The binder, an antibody Fv, covers a patch of β-strands and neighboring loops on a class GN sortase from Gammaproteobacteria. Every structure and binding verdict here comes from computation, not experiment.

Target sequence: MLINETDGVSDLQQGRAGVWLKYLGLALLLVGTSLWMKGSYIYLKAELGQYLINRAWQQSLVSGSQYKPWFWADTWPLARMEIPSQGITQIVLAGDSGQALAFGPGHTSVSAQPGADGVVVISGHRDTHFRFLQYLALDDTIIVQNWEGQHTVYRVSGMQVVNEDVLIAPNNNVRNLMLVTCWPFNSSGANSKHRFIVHAQAIDKSL

Starting Fv: VH: EVTLKESGPALVKPTQTLTLTCTFSGFSEDPEQISFGWIRQPPGKALEWLANIIFYVLLEYNPSLKNRLTISKDTSKNQVVLTMTNMDPVDTATYYCARLDRNVLDVWGQGTMVTVSS VL: DIQMTQSPSSLSASVGDRVTITCLASEDISNNLAWYQQKPGKAPKLLIYAASTLQSGVPSRFSGSGSGTDYTLTISSLQPEDFATYYCQQYAIHPWTFGGGTKVEIK

Predicted structure:
Amino acid sequence: MLINETDGVSDLQQGRAGVWLKYLGLALLLVGTSLWMKGSYIYLKAELGQYLINRAWQQSLVSGSQYKPWFWADTWPLARMEIPSQGITQIVLAGDSGQALAFGPGHTSVSAQPGADGVVVISGHRDTHFRFLQYLALDDTIIVQNWEGQHTVYRVSGMQVVNEDVLIAPNNNVRNLMLVTCWPFNSSGANSKHRFIVHAQAIDKSL
Amino acid sequence: EVTLKESGPALVKPTQTLTLTCTFSGFSEDPEQISFGWIRQPPGKALEWLANIIFYVLLEYNPSLKNRLTISKDTSKNQVVLTMTNMDPVDTATYYCARLDRNVLDVWGQGTMVTVSS
Amino acid sequence: DIQMTQSPSSLSASVGDRVTITCLASEDISNNLAWYQQKPGKAPKLLIYAASTLQSGVPSRFSGSGSGTDYTLTISSLQPEDFATYYCQQYAIHPWTFGGGTKVEIK
């Protein structure tokens, strides 16, 4: 019985199609594994960064000195901010550089220090650490602990949208807090011409 | 019952600095939480926005005039002050202060006429 | 800068007439639009904000509509006290800008 040449060719084409399906499957596995490993690395880096930042914050409270979370860091924990109505607790970092804002809210260095008289300005990304600002209400409480362990309780007094060109005047006759982020919250665009600002006033404890 | 009253010189010479004061009263809010704006209207012409002071520290200026304008608020006197440098005859207008509420100018003063001439 | 174009620049109407004033913005202002009434020798009075929200104390014959770049003030039944100049204003983007005004004269 002669083997049909056309059957032999069909078997080779089916074999080559099966080989191509195997290589396609292997390529998809390699791509998928690579993406998973990259995602796992980013996640672990973020978790380690948060751990080191929290450790540096605890060391600051115990010693009364400021500590970098790692030796090449350009930022350090400056305050702990708590918003009970939202279940939020965040470590505020010194400065508002892109690196600082990747790990938490950043304090604008030319503004008043947390706990001092004046206007304390803290910035954060609308997509991450400051996404909750859109849900704050008047009279919500914001508690800020500075690195010396002193607490200041603020009450939300107003919210507004301003242009990015707004100026903040110095004012040492107040004890106020501003939380600043980009606006609008639901935009997919990175470049925004507006800022959302939450204002809060320190509650006088001397009465 | 809220009121706003502008005051200042009716006549200013060219190159001089204009200082306008808006005295506010009848507000139940904390004066530091009240926002204000300044607007002018040349005779027979449209209104022009000048500057805002939002709450206690946020300042916004018309970009075409920002090098000439300074706005401030003195809550101990219930006053908002606008200063405009290097006055010119084209700056002749009625100047209004107004309360700013959620980016809306909802209560206006009666205005004060300022004439700039030699 | 956002240019605000009002039309018409003036109109004459009788008491009881329906009056419509149009305001065109050069860019989308996302309903950040206010309407003001100004009588001769007086300060402007806010009528409408957020394009369609009636200010407290303003008669219900005033209404605002529109979106994007095209906005309209309507007076459903003109009254003698409605003789005035009407201005639109955008507050979306600095500088805040006003329309040229529409003078409404009562026949």
């Amino acid at each position: 019985m002669l083997i049909n040449e056309t059957d032999g060719v069909s078997d080779l084409q089916q074999g080559r199609a099966g080989v191509w399906l195997k290589y396609l499957g292997l390529a998809l596995l390699l791509v998928g594994t690579s993406l998973w490993m990259k995602g796992s690395y980013i996640y672990l880096k973020a978790e380690l960064g948060q751990y080191l930042i929290n450790r540096a914050w605890q060391q600051s409270l115990v010693s009364g000195s400021q500590y970098k979370p790692w030796f090449w860091a350009d930022t350090w924990p400056l305050a702990r901010m708590e918003i009970p109505s939202q279940g939020i607790t965040q470590i505020v970092l010194a400065g508002d550089s892109g690196q600082a804002l990747a790990f938490g809210p950043g304090h604008t260095s030319v503004s008043a220090q947390p706990g001092a008289d004046g206007v304390v300005v803290i910035s954060g990304h609308r997509d991450t650490h400051f996404r909750f600002l859109q849900y704050l209400a008047l009279d919500d409480t914001i508690i800020v602990q500075n690195w010396e362990g002193q607490h200041t309780v603020y009450r939300v007094s107003g919210m507004q949208v301003v242009n990015e060109d707004v100026l903040i005047a110095p004012n040492n006759n107040v004890r106020n807090l501003m939380l600043v982020t980009c606006w609008p919250f639901n935009s997919s665009g990175a470049n925004s011409k507006h800022r959302f600002i939450v204002h809060a006033q320190a509650i006088d404890k001397s009465l | 019952e809220v009121t706003l009253k502008e005051s200042g010189p009716a006549l200013v010479k060219p190159t001089q600095t204009l200082t306008l004061t808006c005295t506010f009263s009848g507000f139940s809010e904390d004066p530091e939480q009240i926002s204000f704006g300044w607007i002018r209207q040349p005779p027979g012409k449209a209104l022009e926005w000048l500057a805002n002071i939002i709450f206690y520290v946020l300042l916004e200026y018309n970009p075409s005039l920002k090098n000439r304008l300074t706005i401030s608020k003195d809550t101990s006197k219930n006053q908002v002050v606008l200063t405009m440098t290097n006055m010119d005859p084209v700056d002749t207008a009625t100047y209004y202060c107004a309360r700013l509420d959620r980016n809306v100018l909802d209560v206006w003063g009666q205005g004060t006429m300022v004439t700039v001439s030699s | 800068d956002i240019q605000m174009t009002q039309s018409p620049s003036s109109l004459s109407a009788s008491v009881g007439d329906r009056v419509t004033i149009t305001c065109l913005a050069s860019e989308d202002i996302s309903n950040n639009l206010a309407w003001y009434q100004q009588k001769p020798g007086k300060a402007p009075k806010l009528l409408i904000y957020a394009a369609s929200t009636l200010q407290s104390g303003v008669p219900s014959r005033f209404s605002g509509s529109g979106s994007g770049t095209d906005y309209t003030l309507t007076i459903s039944s003109l009254q003698p006290e409605d003789f005035a100049t009407y201005y639109c204003q955008q507050y979306a983007i600095h500088p805040w800008t006003f329309g040229g005004g529409t003078k409404v004269e009562i026949k």

Numbering is sequential along each chain. Binder residues are marked VH or VL, and unmarked residues belong to the target. At the start, CDR-H2 lies across the nonpolar V119, V166, I168 and M178, while CDR-L3 reaches N163 and H194. Each mutant is built on the template, the best design so far.

## Mutant 1: VH F55→H, VH E60→W

VH F55 rests against G158 and H199, and VH E60 against V166. Grafting both edits onto the template is predicted to loosen its grip greatly. The mutant cannot be placed reliably on the target, and the effects of the two edits cannot be separated.

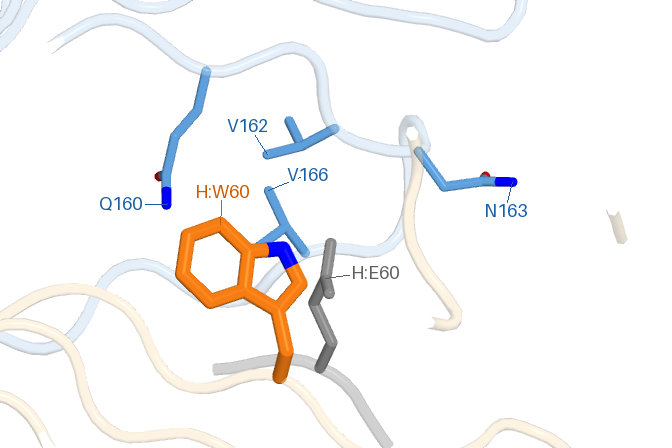
VH E60→W near Q160, V162, N163 and V166, with the old side chain gray, the new one orange and target residues blue. The close-ups each come from a single predicted structure, whose polar contacts are dashed; the text goes by what most predictions agree on, which may be fewer bonds.

## Mutant 2: VH F55→T, VH L59→H

VH F55 touches G158 and H199, while VH L59 pairs its backbone with L167 and touches A169. The computed verdict is a severely impaired binder. No dependable binding geometry emerges, so contacts cannot say which edit is responsible.

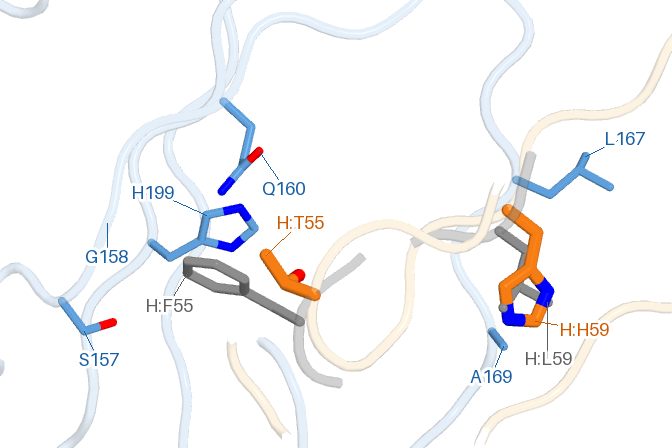
VH F55→T and VH L59→H near G158, L167, A169 and H199.

## Mutant 3: VH V57→Y

VH V57, in CDR-H2, sits among V119, I168, N171 and M178 and pairs its backbone with A169. Predicted affinity increases, and this mutant becomes the template.

Tyrosine keeps the backbone bond, still touches V119 and M178, and adds a hydrogen bond to H199. A ring tipped with a hydroxyl probably suits this nonpolar patch with a polar edge. Elsewhere, bonds form to Q160, H194 and Q201, although VH Y56 loses some packing.

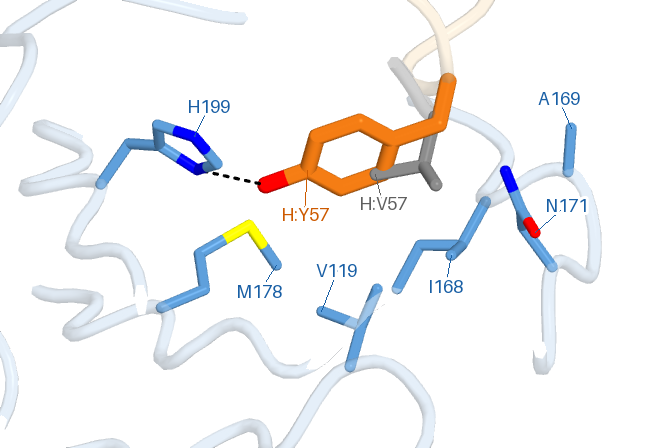
VH V57→Y near V119, A169, M178 and H199.

## Mutant 4: VH L59→D

VH L59 touches A169 and shares a backbone hydrogen bond with L167. Introducing aspartate sharply loosens the modelled grip. No trustworthy pose is available to inspect, but a charge may be poorly tolerated beside these nonpolar residues.

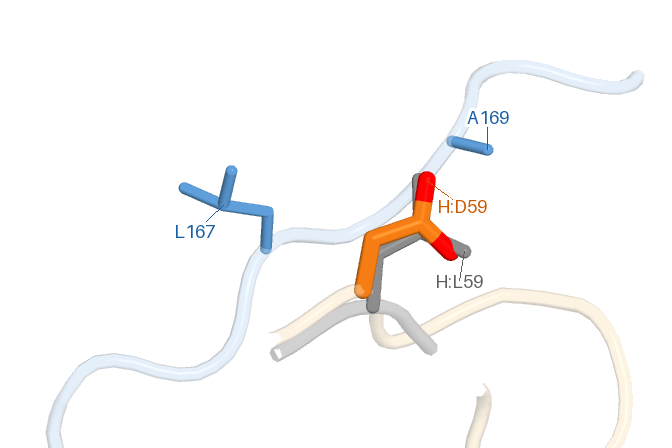
VH L59→D, laid onto the template's pose, beside L167 and A169.

## Mutant 5: VH E60→V, VL H94→T

VH E60 touches V162 and V166 and bonds to the N163 backbone, but lies near the likewise negative D165. VL H94, in CDR-L3, hydrogen-bonds to N163 and D165. The predicted verdict is a much improved binder, and both edits enter the template.

The pose shifts. VH V60 keeps the contacts with both valines and removes the like-charge pairing. VL T94 pairs its backbone with V161, touches V162 and bonds to N163 and H194. Relieved repulsion and the new strand pairing may both help, but neither edit is tested alone.

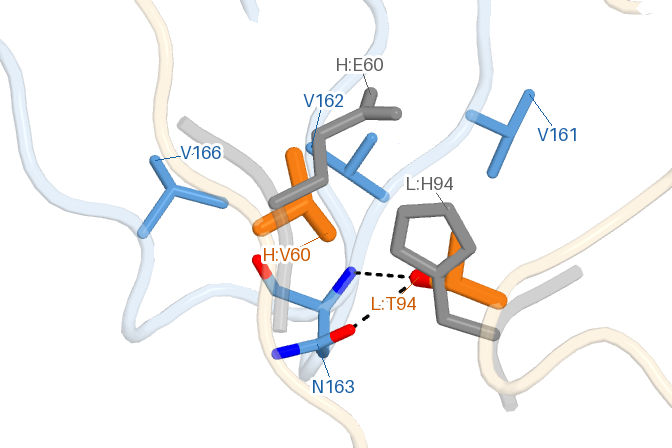
VH E60→V and VL H94→T near V161, V162, N163 and V166, with the old binder laid onto the new pose.

## Mutant 6: VL T94→R

VL T94 fits closely along V161, V162 and N163. With arginine there, computed affinity falls steeply. The complex has no reliable arrangement, so it is only an inference that the long, charged side chain cannot fit.

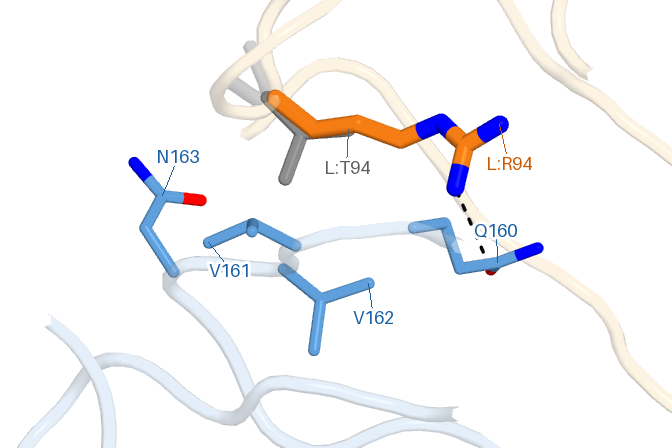
VL T94→R near Q160, V161, V162 and N163.

## Mutant 7: VH Q33→N

VH Q33, in CDR-H1, hydrogen-bonds to N176 and Q201. Putting asparagine into the template weakens its predicted hold. The bond to Q201 survives and the one to N176 disappears, suggesting that an amide one carbon shorter cannot bridge both.

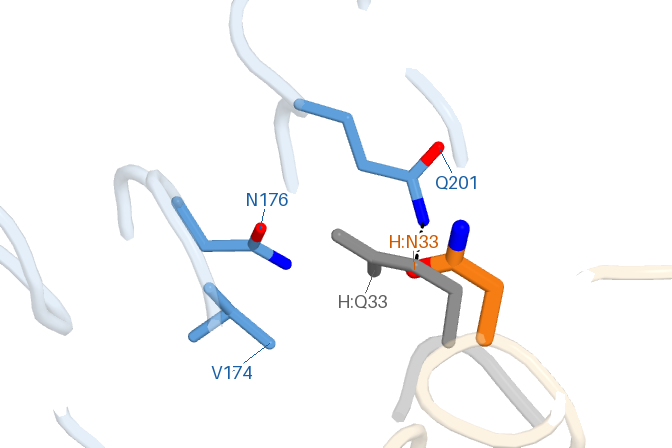
VH Q33→N near V174, N176 and Q201.

## Mutant 8: VH R102→I

VH R102, in CDR-H3, leans on L138. The modelled verdict is a roughly equivalent binder, and the template stays. Isoleucine only grazes the stretch from S157 to Q160, so the lost L138 contact probably contributes little.

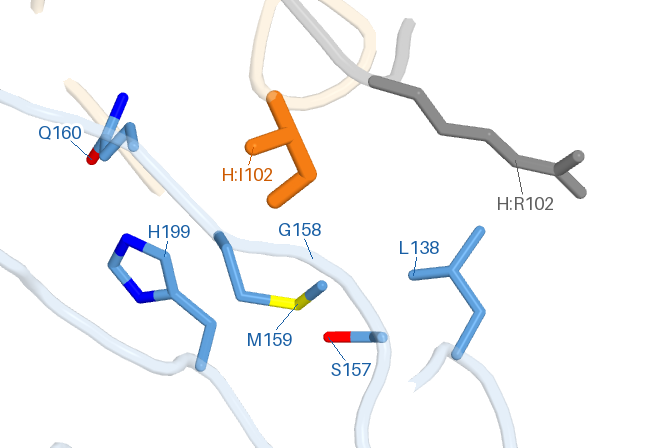
VH R102→I near L138 and the stretch from S157 to Q160.

## Mutant 9: VH F55→L

VH F55 lies against H199, and its backbone bonds to N171. Expected affinity decreases relative to the template. Leucine still meets H199, but the N171 bond goes, as does the contact between VH Y57 and N171. The flat ring may position CDR-H2 better than a branched chain does.

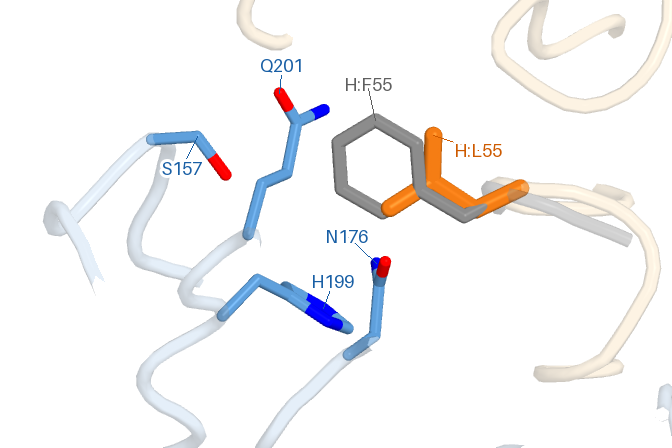
VH F55→L near S157, N176, H199 and Q201.

## Mutant 10: VH L59→D

This edit returns on the current template, where VH L59 both touches L167 and pairs with its backbone. Grafting it in loosens the computed grip. Aspartate retains both interactions, so contacts do not explain the loss. The cost of stripping water from a carboxylate beside L167 could account for both aspartate results.

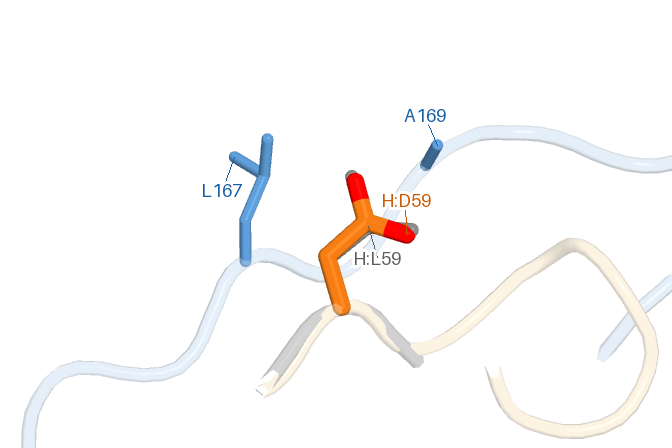
VH L59→D beside L167 and A169.

## Mutant 11: VL T94→S

VL T94 touches V162 and bonds to V161, N163 and H194. The predicted verdict is a greatly impaired binder. Serine keeps the V161 pairing, the V162 contact and a bond to N163, but loses the bonds to H194 and the N163 backbone. Threonine's methyl group plausibly holds the residue in the orientation this network needs.

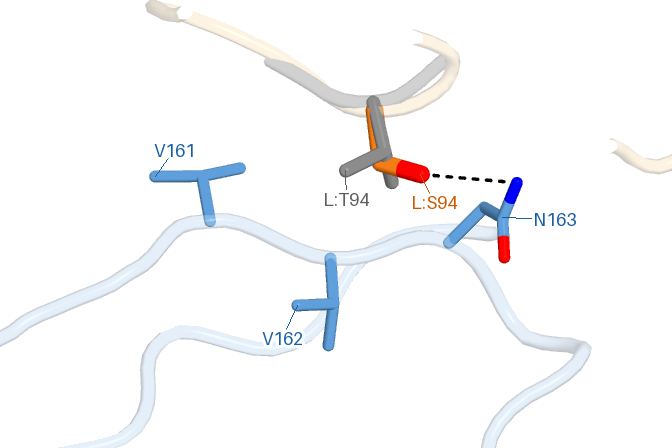
VL T94→S beside V161, V162 and N163.

## Mutant 12: VH Y57→S

VH Y57 now touches V119, N171, V174 and M178 and hydrogen-bonds to N176 and H199. Modelled affinity drops after the edit. Serine retains only the backbone bond to A169, which supports a role for the tyrosine side chain in filling this site.

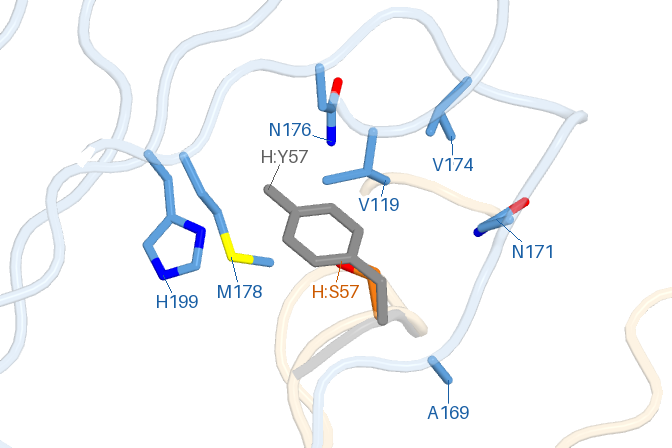
VH Y57→S near V119, A169, N176, M178 and H199.

## Mutant 13: VH E32→L

VH E32, in CDR-H1, bonds to N171 and touches N173. Adding this edit tightens the predicted grip, and the mutant becomes the template.

Leucine settles against N172 and V174, while VH Y56 gains bonds to the backbones of G118 and V119. Nonpolar contact with V174 and better seating of VH Y56 seem to outweigh lost bonds to N171 and Q201.

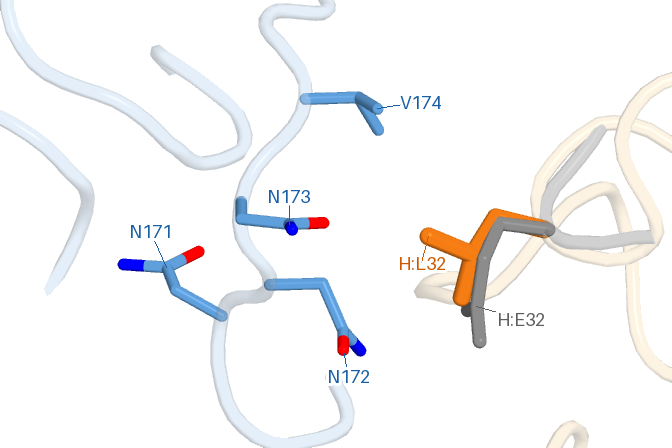
VH E32→L beside N171, N172, N173 and V174.

## Mutant 14: VH R102→K

VH R102 still rests on L138. Predicted affinity is about maintained, and the template keeps arginine. Lysine makes the same contact, consistent with a tolerant position.

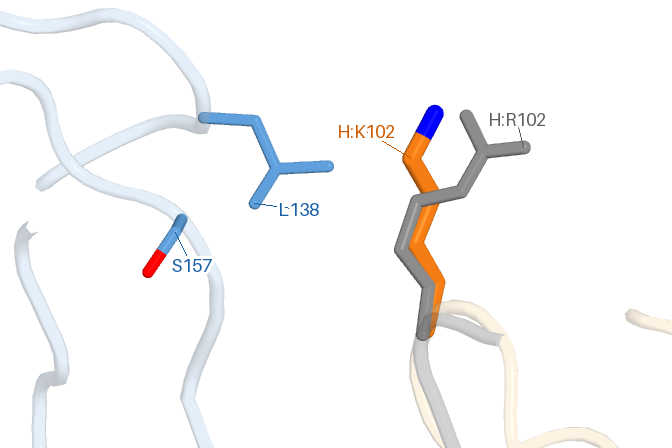
VH R102→K near L138 and S157.

## Best design and target preferences

The best design carries VH E32→L, VH V57→Y, VH E60→V and VL H94→T. It is predicted to bind far better than the start, with a confidently modelled interface.

Final Fv: VH: EVTLKESGPALVKPTQTLTLTCTFSGFSEDPLQISFGWIRQPPGKALEWLANIIFYYLLVYNPSLKNRLTISKDTSKNQVVLTMTNMDPVDTATYYCARLDRNVLDVWGQGTMVTVSS VL: DIQMTQSPSSLSASVGDRVTITCLASEDISNNLAWYQQKPGKAPKLLIYAASTLQSGVPSRFSGSGSGTDYTLTISSLQPEDFATYYCQQYAITPWTFGGGTKVEIK

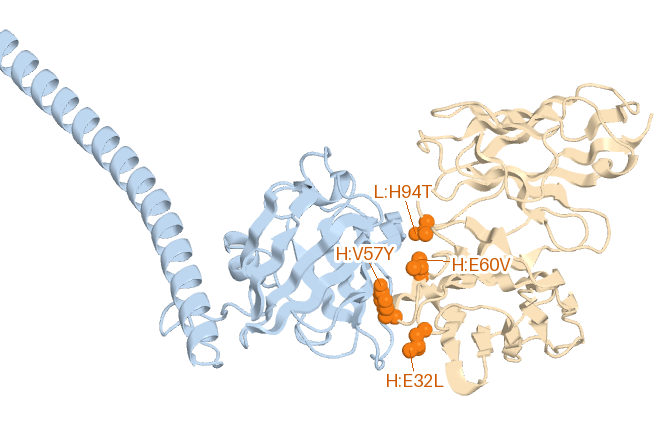
The final complex, with the target pale blue, the binder pale orange and side chains that differ from the start as orange spheres.

The predictions favor an interface carried by CDR-H2 and CDR-L3, with backbone pairing to V161, L167 and A169. They prefer tyrosine at VH 57 to cover V119 and M178 and bond to H199, phenylalanine at VH 55 against H199, and leucine at VH 59 beside L167. At VL 94 they strongly prefer threonine to serine or arginine. An uncharged valine at VH 60 looks suitable near D165, though it is assessed only alongside VL T94.

In CDR-H1, the models favor leucine at VH 32 against V174 and the reach of glutamine at VH 33 toward N176. VH 102 tolerates arginine, lysine or isoleucine. The changes they argue against are aspartate at VH 59, smaller side chains at VH 33, 55 or 57, and replacing VL T94, even with the closely related serine.